Researcher: Which surface of the target, the endoribonuclease YbeY from Acidobacteriota, does this 72-residue minibinder cover?

The target sequence is: MLLLNRQRTTRADWDLVRRFLRRLSAELAPSGFSVCLLSDRGIRRYNKQFRGVDQPTDVLSFPVGGPRTGKREYLGDILISVETARDNAGRFGLRLEEELQVLALHGVLHLLGYDHERDHGEMARLERRWTRRLGLPQSLTERARSSR

The starting binder is: FLKELKELSKKIIKIKTVDDPEKNLIYRRDAMAYAAKLLRKVKNDPEKKKIVEDAKKYMDKAILKKQRELSQ

A model of the two together, with the target as the first chain:
């Protein structure tokens, strides 16, 4: 598991985030993944290229070999906008580090091949379980359903 | 289309040859994003779609091989 910080717009406790990512890797994704922290501008470019959407996003997952490549192979790479995470944290009453952890969990589930738009609630149930197990305040899927 | 395939090939070569883990991560995400863009562009052309899908499979194998080498 590798954490790469490619933005200087927002500060946080990066050691806390890295510790969480090591735990997430050991418990849910032992085959490995990476997280790259970007600005809104940085992630917008990849979101346009990867999904065709010319806007920032909170998290973007790049699975290697397609979703569900198996636990014995490297899963892929996750991009997170720290600026969007900060805005989200403010909206939902979270610390920035907690929001980054929520987004990382969501990103790993996508690398594993879960898709909350097509899975009849499987990802939401799994995300709630891992949110509780990892001590996170609220899952991203629960927030999206509540905020809509 | 041939120019876009050549560009993807150049990006894949960077994945195979760059040994710095952080630079390799940047090069592979650039390649993956470019491949996804190209696949969307040709989604309604079965012949071009297959060519891009084959290139993407080759890219993924190169990523996995390099990642194993870097994780030693």
């Amino acid at each position: 598991m590798l954490l790469l910080n490619r933005q200087r717009t927002t500060r946080a406790d990066w050691d806390l985030v890295r510790r969480f990512l090591r735990r997430l890797s050991a418990e849910l994704a032992p085959s490995g993944f990476s997280v790259c922290l970007l600005s809104d501008r940085g992630i917008r470019r990849y979101n346009k290229q990867f999904r065709g959407v010319d806007q920032p996003t909170d998290v973007l997952s790049f699975p290697v070999g397609g979703p569900r490549t198996g636990k014995r192979e490297y899963l892929g790479d996750i991009l997170i906008s720290v600026e969007t995470a900060r805005d989200n944290a403010g909206r939902f009453g979270l610390r920035l580090e907690e929001e980054l952890q929520v987004l990382a969990l969501h990103g790993v589930l996508h690398l594993l091949g879960y898709d909350h738009e097509r899975d009849h609630g499987e990802m939401a149930r799994l995300e709630r379980r891992w949110t509780r197990r990892l001590g996170l305040p609220q899952s991203l899927t629960e927030r999206a359903r509540s905020s809509r | 289309f041939l120019k876009e395939l050549k560009e993807l090939s150049k990006k894949i070569i960077k994945i195979k040859t760059v040994d710095d883990p952080e630079k390799n991560l940047i090069y592979r995400r650039d390649a993956m994003a470019y491949a996804a863009k190209l696949l969307r562009k040709v989604k309604n052309d079965p012949e071009k779609k297959k060519i891009v899908e084959d290139a993407k499979k080759y890219m993924d194998k190169a990523i996995l091989k390099k990642q194993r080498e870097l994780s030693q």

Modeller: It covers the face of several strands, the end of a helix and the neighboring loops. Binder helix 2 lies across the strands and the target helix, while helix 3 meets the loop carrying target Val64 and Tyr74. All structures and outcomes here are computed, and none has been tested experimentally. Each trial starts from the best design so far, and a replacement is kept only if it ranks better.

Researcher: What does Asp60Ile do? In helix 3, the aspartate touches target Val64 and Gly65 and hydrogen-bonds to the Gly65 backbone.

Modeller: The ranking is essentially unchanged. Isoleucine keeps the Val64 contact and gives up Gly65, so nonpolar packing may compensate for the missing hydrogen bond. Asp60 stays.

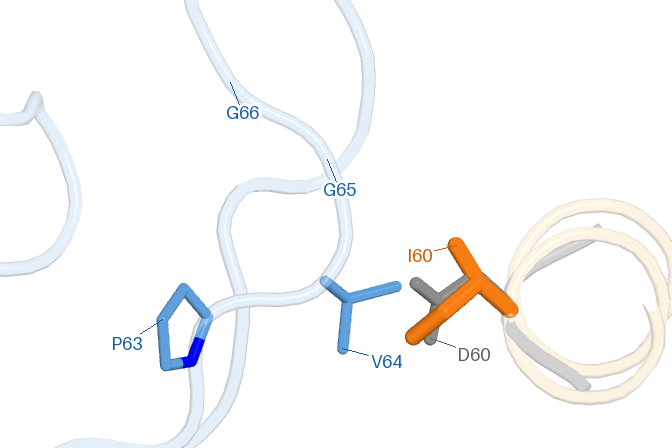
Asp60Ile is shown with the old side chain in gray, the new one in orange and target Pro63, Val64, Gly65 and Gly66 in blue. Only one of the repeated predictions is pictured each time, with dashes for its possible hydrogen bonds; the description keeps to bonds found in a majority of the models.

Researcher: And Arg68Lys, further along helix 3, where the arginine has no lasting contact with the target?

Modeller: It ranks about the same and is not kept. Lysine makes no lasting contact either, and exchanging positive residues away from the interface probably matters little.

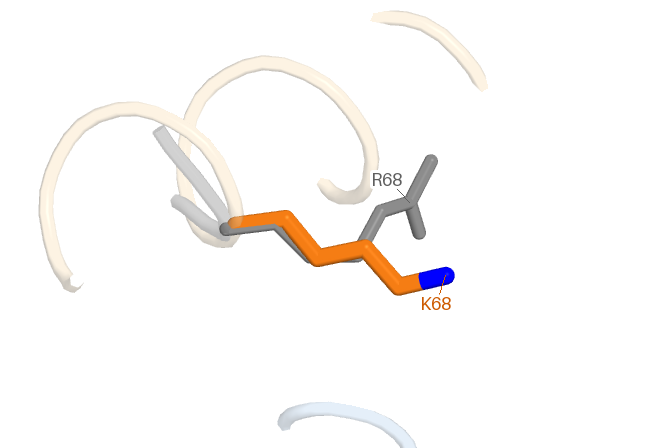
Arg68Lys is shown with no target residue near enough to draw.

Researcher: In helix 2, Arg28 forms a salt bridge with target Asp77 and both touches and hydrogen-bonds to target Tyr74. What about Arg28Tyr?

Modeller: The calculation strongly disfavors it. The binder can no longer be placed reliably, so its new contacts are unknown. Tyrosine has no positive charge to pair with Asp77, which is a plausible cause.

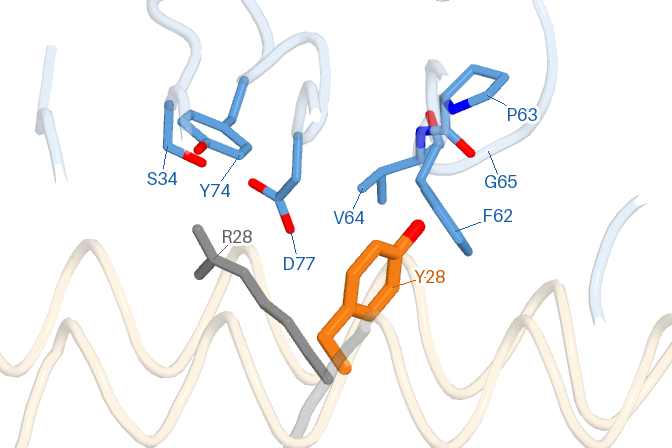
Arg28Tyr is overlaid on the earlier design's pose, near target Ser34, Tyr74 and Asp77.

Researcher: A turn along, Met32 rests against target Phe62. How does Met32Asn fare?

Modeller: Predicted affinity increases, making this the best design so far. Asparagine still touches Phe62. Binder Ala33 leaves that ring, while binder Glu22 gains target Leu2 and binder Leu25 gains target Leu2 and Leu4. The shorter side chain may let helix 2 settle better against the strands.

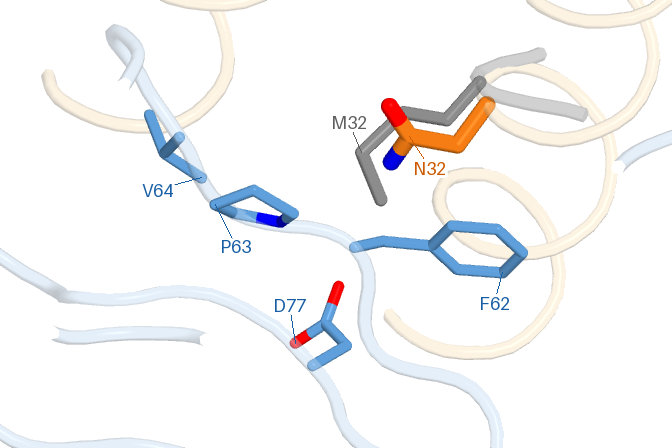
Met32Asn appears beside target Phe62, Pro63, Val64 and Asp77.

Researcher: With Asn32 in place, what about Glu22Asp? The glutamate, early in helix 2, lies against target Leu2 and Leu4.

Modeller: That ranks worse. Aspartate touches Leu4 but not Leu2. Since the charge is the same, the likely issue is reach: glutamate has an extra methylene group to lay against the leucines.

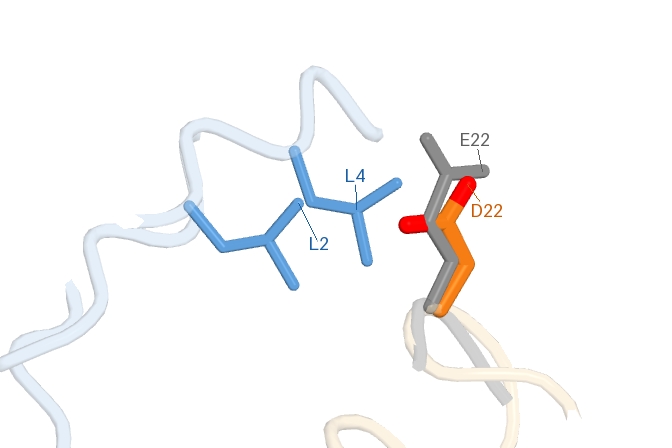
Glu22Asp is drawn with target Leu2 and Leu4.

Researcher: What happens with Asp60Ser, replacing the aspartate that meets target Val64 and bonds to the Gly65 backbone?

Modeller: It is predicted to weaken binding. Serine only grazes Val64 and loses Gly65. It seems too small to supply either aspartate's hydrogen bond or isoleucine's packing.

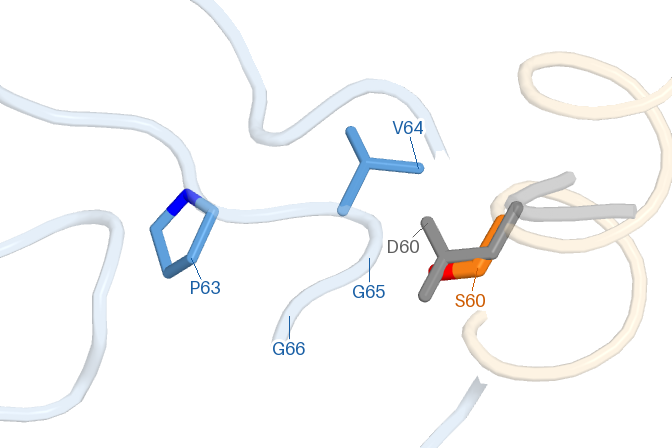
Asp60Ser is shown by the target segment from Pro63 to Gly66.

Researcher: Late in helix 2, Arg40 hydrogen-bonds to the backbone of target Lys48 and Gln49 and leans on target Arg51. What does Arg40Glu do?

Modeller: Predicted affinity decreases sharply. Glutamate holds no steady contact, binder Lys37 stops packing against Gln49, and binder Glu22 loses target Leu2. Backbone carbonyls at the end of a helix suit a positive hydrogen-bond donor, so an acid is probably a poor partner there.

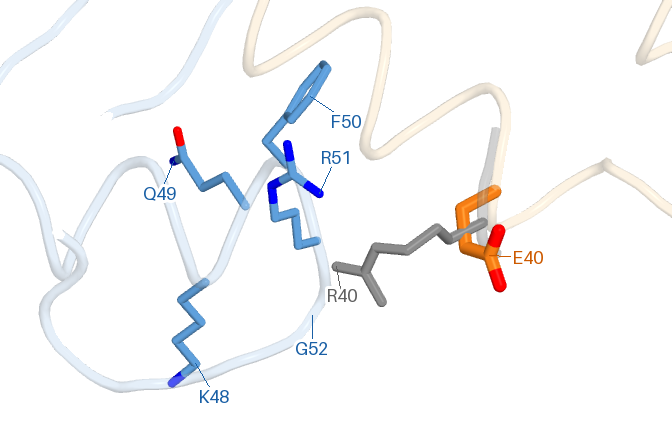
Arg40Glu appears with target Lys48, Gln49 and Arg51.

Researcher: And Gln67Leu, where the glutamine in helix 3 sits against target Tyr74?

Modeller: It ranks far worse, and the prediction gives no dependable arrangement of the complex. This spot may need a longer or more polar side chain, but there are no contacts to support an explanation.

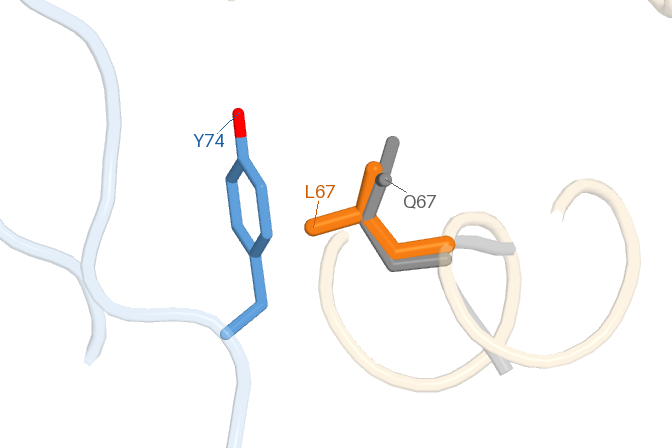
Gln67Leu is overlaid on the earlier design's pose, beside target Tyr74.

Researcher: Ala36 in helix 2 touches target Phe50. How does Ala36Gly come out?

Modeller: The calculation disfavors it. Glycine only brushes target Gln49 and Phe50. Binder Arg29 gains target Phe62, but binder Glu22, Leu25 and Ile26 lose target Leu2, Asp77 and Leu4, respectively. Removing the methyl group probably costs packing, and glycine may also loosen the helix.

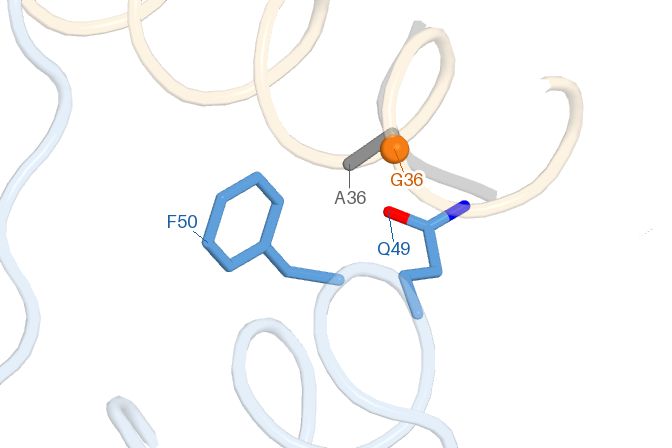
Ala36Gly is drawn with target Gln49 and Phe50.

Researcher: What about Arg40Asn, at the arginine that reaches target Arg51 and the backbone of Lys48 and Gln49?

Modeller: It is predicted to weaken binding greatly. Asparagine makes no persistent contact, although binder Asp30 now rests against target Tyr46. An amide can donate hydrogen bonds, but this one is uncharged and probably too short to reach that backbone.

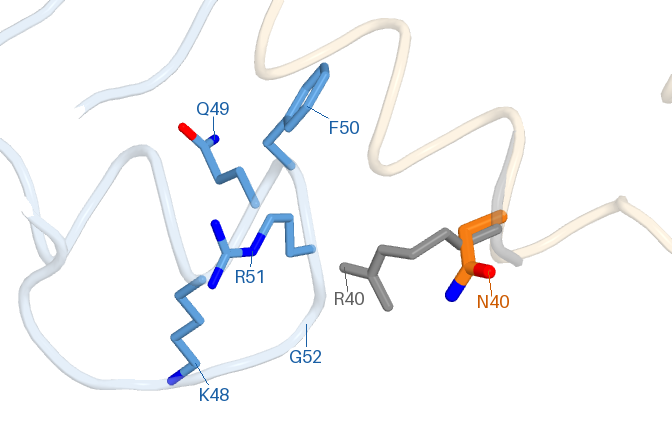
Arg40Asn is shown by the target segment from Lys48 to Gly52.

Researcher: Leu25 in helix 2 lies on the strands, against target Leu2, Leu4, Ser34 and Asp77. What does Leu25Tyr give?

Modeller: A large decrease in predicted affinity. Tyrosine loses Leu2 but adds target Cys36 and Leu79 and a hydrogen bond to the target Ile78 backbone. Meanwhile binder Glu22 loses Leu2 and binder Ile26 loses target Arg6. The bulky ring may gain its own contacts by displacing its neighbors.

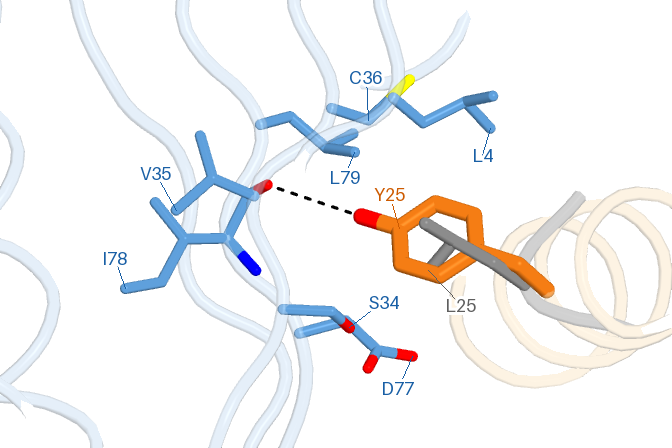
Leu25Tyr appears among target Leu4, Ser34, Cys36, Asp77, Ile78 and Leu79.

Researcher: And Asn32Leu, where the asparagine touches target Phe62?

Modeller: That is strongly disfavored by the calculation. Leucine still touches Phe62. Binder Arg29 trades target Leu79 for Phe62, binder Asp30 gains target Tyr46, and binder Leu25 loses target Leu2. Both leucine and methionine rank below asparagine, which suggests that a compact polar residue seats the helix better, even beside an aromatic ring.

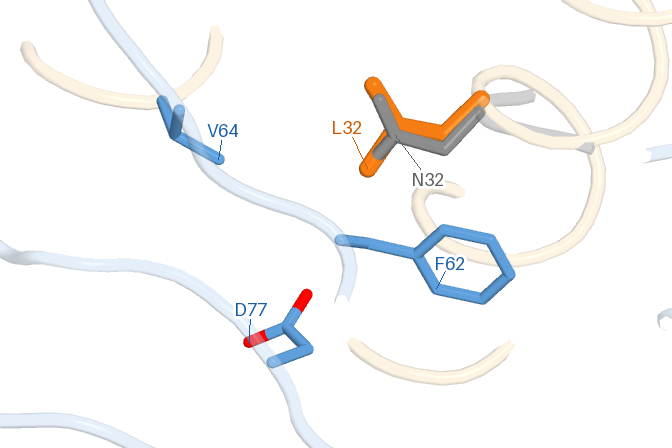
Asn32Leu is drawn with target Phe62, Val64 and Asp77.

Researcher: How does Ala36Tyr fare, at the alanine facing target Phe50?

Modeller: Predicted affinity hardly moves, so Ala36 stays. Tyrosine touches Phe50 and also target Phe62, but the backbone hydrogen bond between binder Lys37 and target Gln49 disappears. The gain and the loss may cancel.

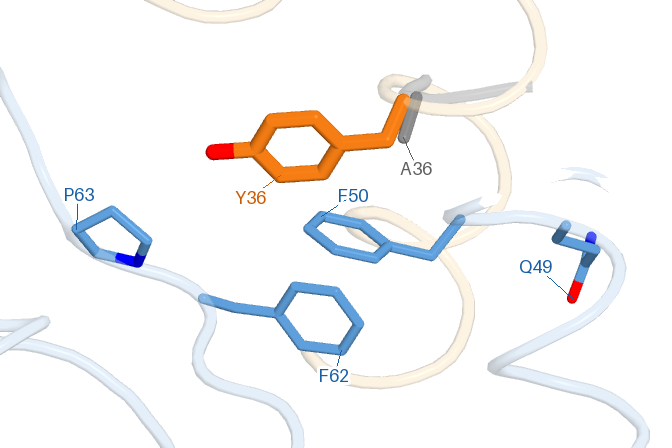
Ala36Tyr is shown with target Gln49, Phe50, Phe62 and Pro63.

Researcher: What about Asp60Leu, in place of the aspartate against target Val64 and Gly65?

Modeller: It ranks far worse, and the binder's placement becomes uncertain. Losing the Gly65 hydrogen bond cannot be the whole story, because isoleucine is tolerated. Side-chain shape may matter, or the background may, since the isoleucine variant has Met32 and this one has Asn32.

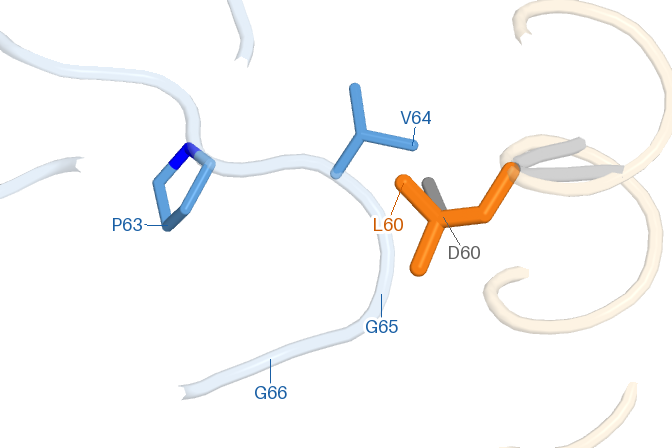
Asp60Leu is overlaid on the earlier design's pose, near target Val64 and Gly65.

Researcher: Ile26 in helix 2 contacts target Leu4 and Arg6. What happens with Ile26Phe?

Modeller: Predicted affinity decreases. Phenylalanine leaves both partners and only skims target Tyr46. Binder Glu22 loses target Leu2 and binder Leu25 loses target Leu4 and Asp77, while binder Arg29 gains target Phe62. The ring probably cannot fit where isoleucine does and disturbs this end of the helix.

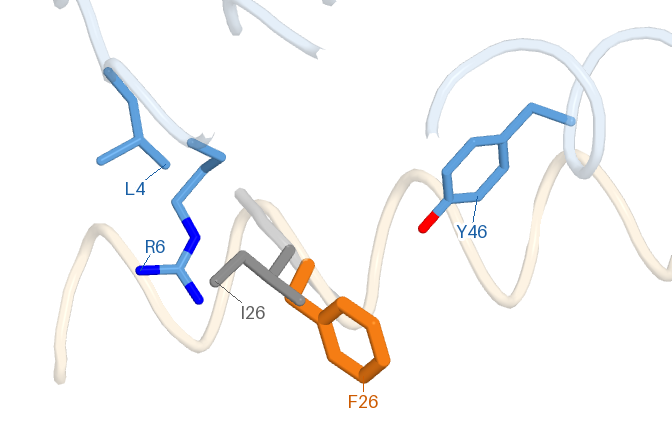
Ile26Phe appears with target Leu4, Arg6 and Tyr46.

Researcher: And Arg40Lys, replacing the arginine bonded to the backbone of target Lys48 and Gln49?

Modeller: The calculation disfavors it heavily. Lysine bonds to the backbone of target Arg51 instead, and binder Arg29 picks up target Phe62. Positive charge alone appears insufficient, perhaps because arginine's broad guanidinium group can span neighboring carbonyls in a way lysine's amine does not.

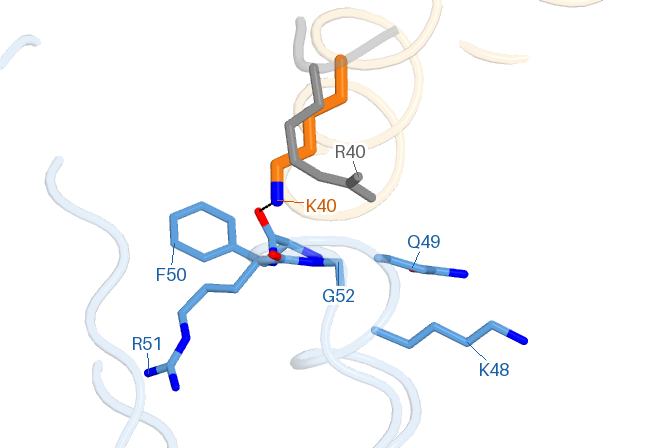
Arg40Lys is drawn beside target Lys48, Gln49, Phe50 and Arg51.

Researcher: What does Asp60Tyr do, where the aspartate touches target Val64 and bonds to Gly65?

Modeller: It is predicted to weaken binding substantially. Tyrosine keeps only Val64, while binder Glu22 loses target Leu2 and binder Ala33 loses target Tyr46. Isoleucine makes the same local contact without a penalty, so the larger ring may be shifting the binder as a whole.

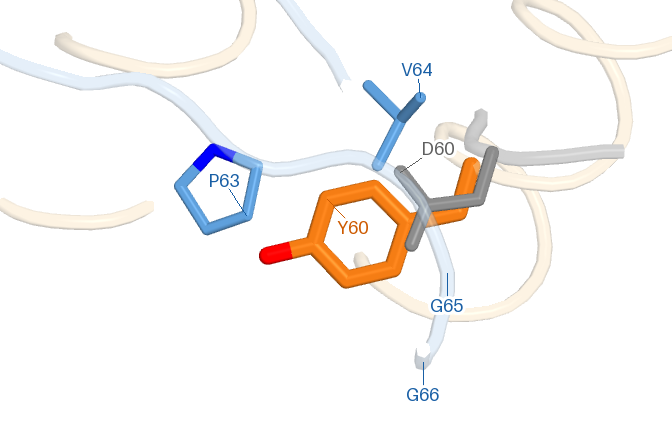
Asp60Tyr is shown with target Pro63, Val64, Gly65 and Gly66.

Researcher: In mid-helix 2, Arg29 touches target Tyr46 and Leu79, hydrogen-bonds to Tyr46 and lies near target Arg6. How does Arg29Ile come out?

Modeller: It ranks better and becomes the best design so far. Isoleucine gives up the hydrogen bond, keeps Tyr46 and Leu79, and adds target Cys36. It probably suits this largely nonpolar patch and also relieves repulsion from Arg6, though the trial does not separate those effects.

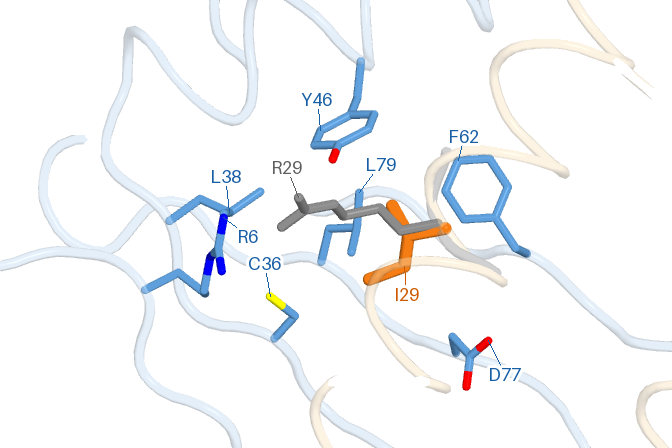
Arg29Ile appears among target Arg6, Cys36, Tyr46 and Leu79.

Researcher: Which design is best overall?

Modeller: Met32Asn/Arg29Ile, which ranks far better than the start and has a confidently predicted interface.

Its sequence is: FLKELKELSKKIIKIKTVDDPEKNLIYRIDANAYAAKLLRKVKNDPEKKKIVEDAKKYMDKAILKKQRELSQ

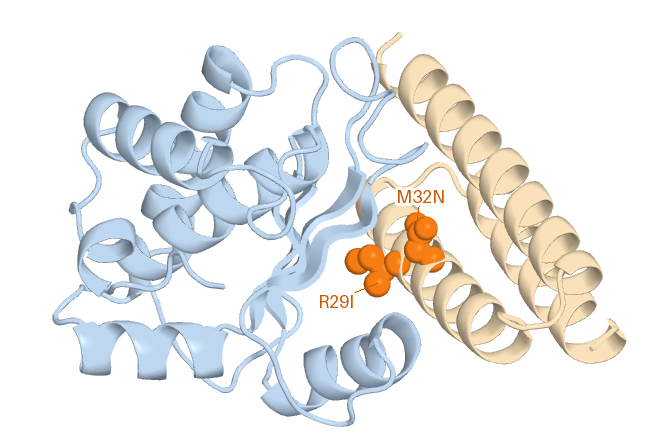
The whole final complex is shown with the target in pale blue, the binder in pale orange and the Met32Asn/Arg29Ile side chains as orange spheres.

Researcher: So what does this target want from a binder?

Modeller: The predictions favor a helix that lays medium-sized nonpolar side chains across the strands, anchored by well-placed arginines. Binder Leu25 and Ile26 cover the area around target Leu4, and Ile29 fits the patch at target Cys36, Tyr46 and Leu79. Binder Arg28 pairs with target Asp77, and binder Arg40 bonds to the backbone at the end of the target helix.

Around that core, they favor a small polar asparagine at binder position 32, the reach of glutamate at 22, and at least a methyl group at 36, where tyrosine is also tolerated. On helix 3, they favor keeping Asp60 by target Val64 and Gly65, and Gln67 by target Tyr74. Position 68 accepts either arginine or lysine.

They count against the aromatic replacements tried at 25, 26 and 28, arginine at 29 near target Arg6, methionine or leucine at 32, glycine at 36 and leucine at 67. At 40, even lysine is a poor substitute. At 60, serine, leucine and tyrosine are disfavored, while isoleucine is neutral in the starting design. A side chain that adds contacts of its own can still lower predicted affinity, so judge it also by what its neighbors lose.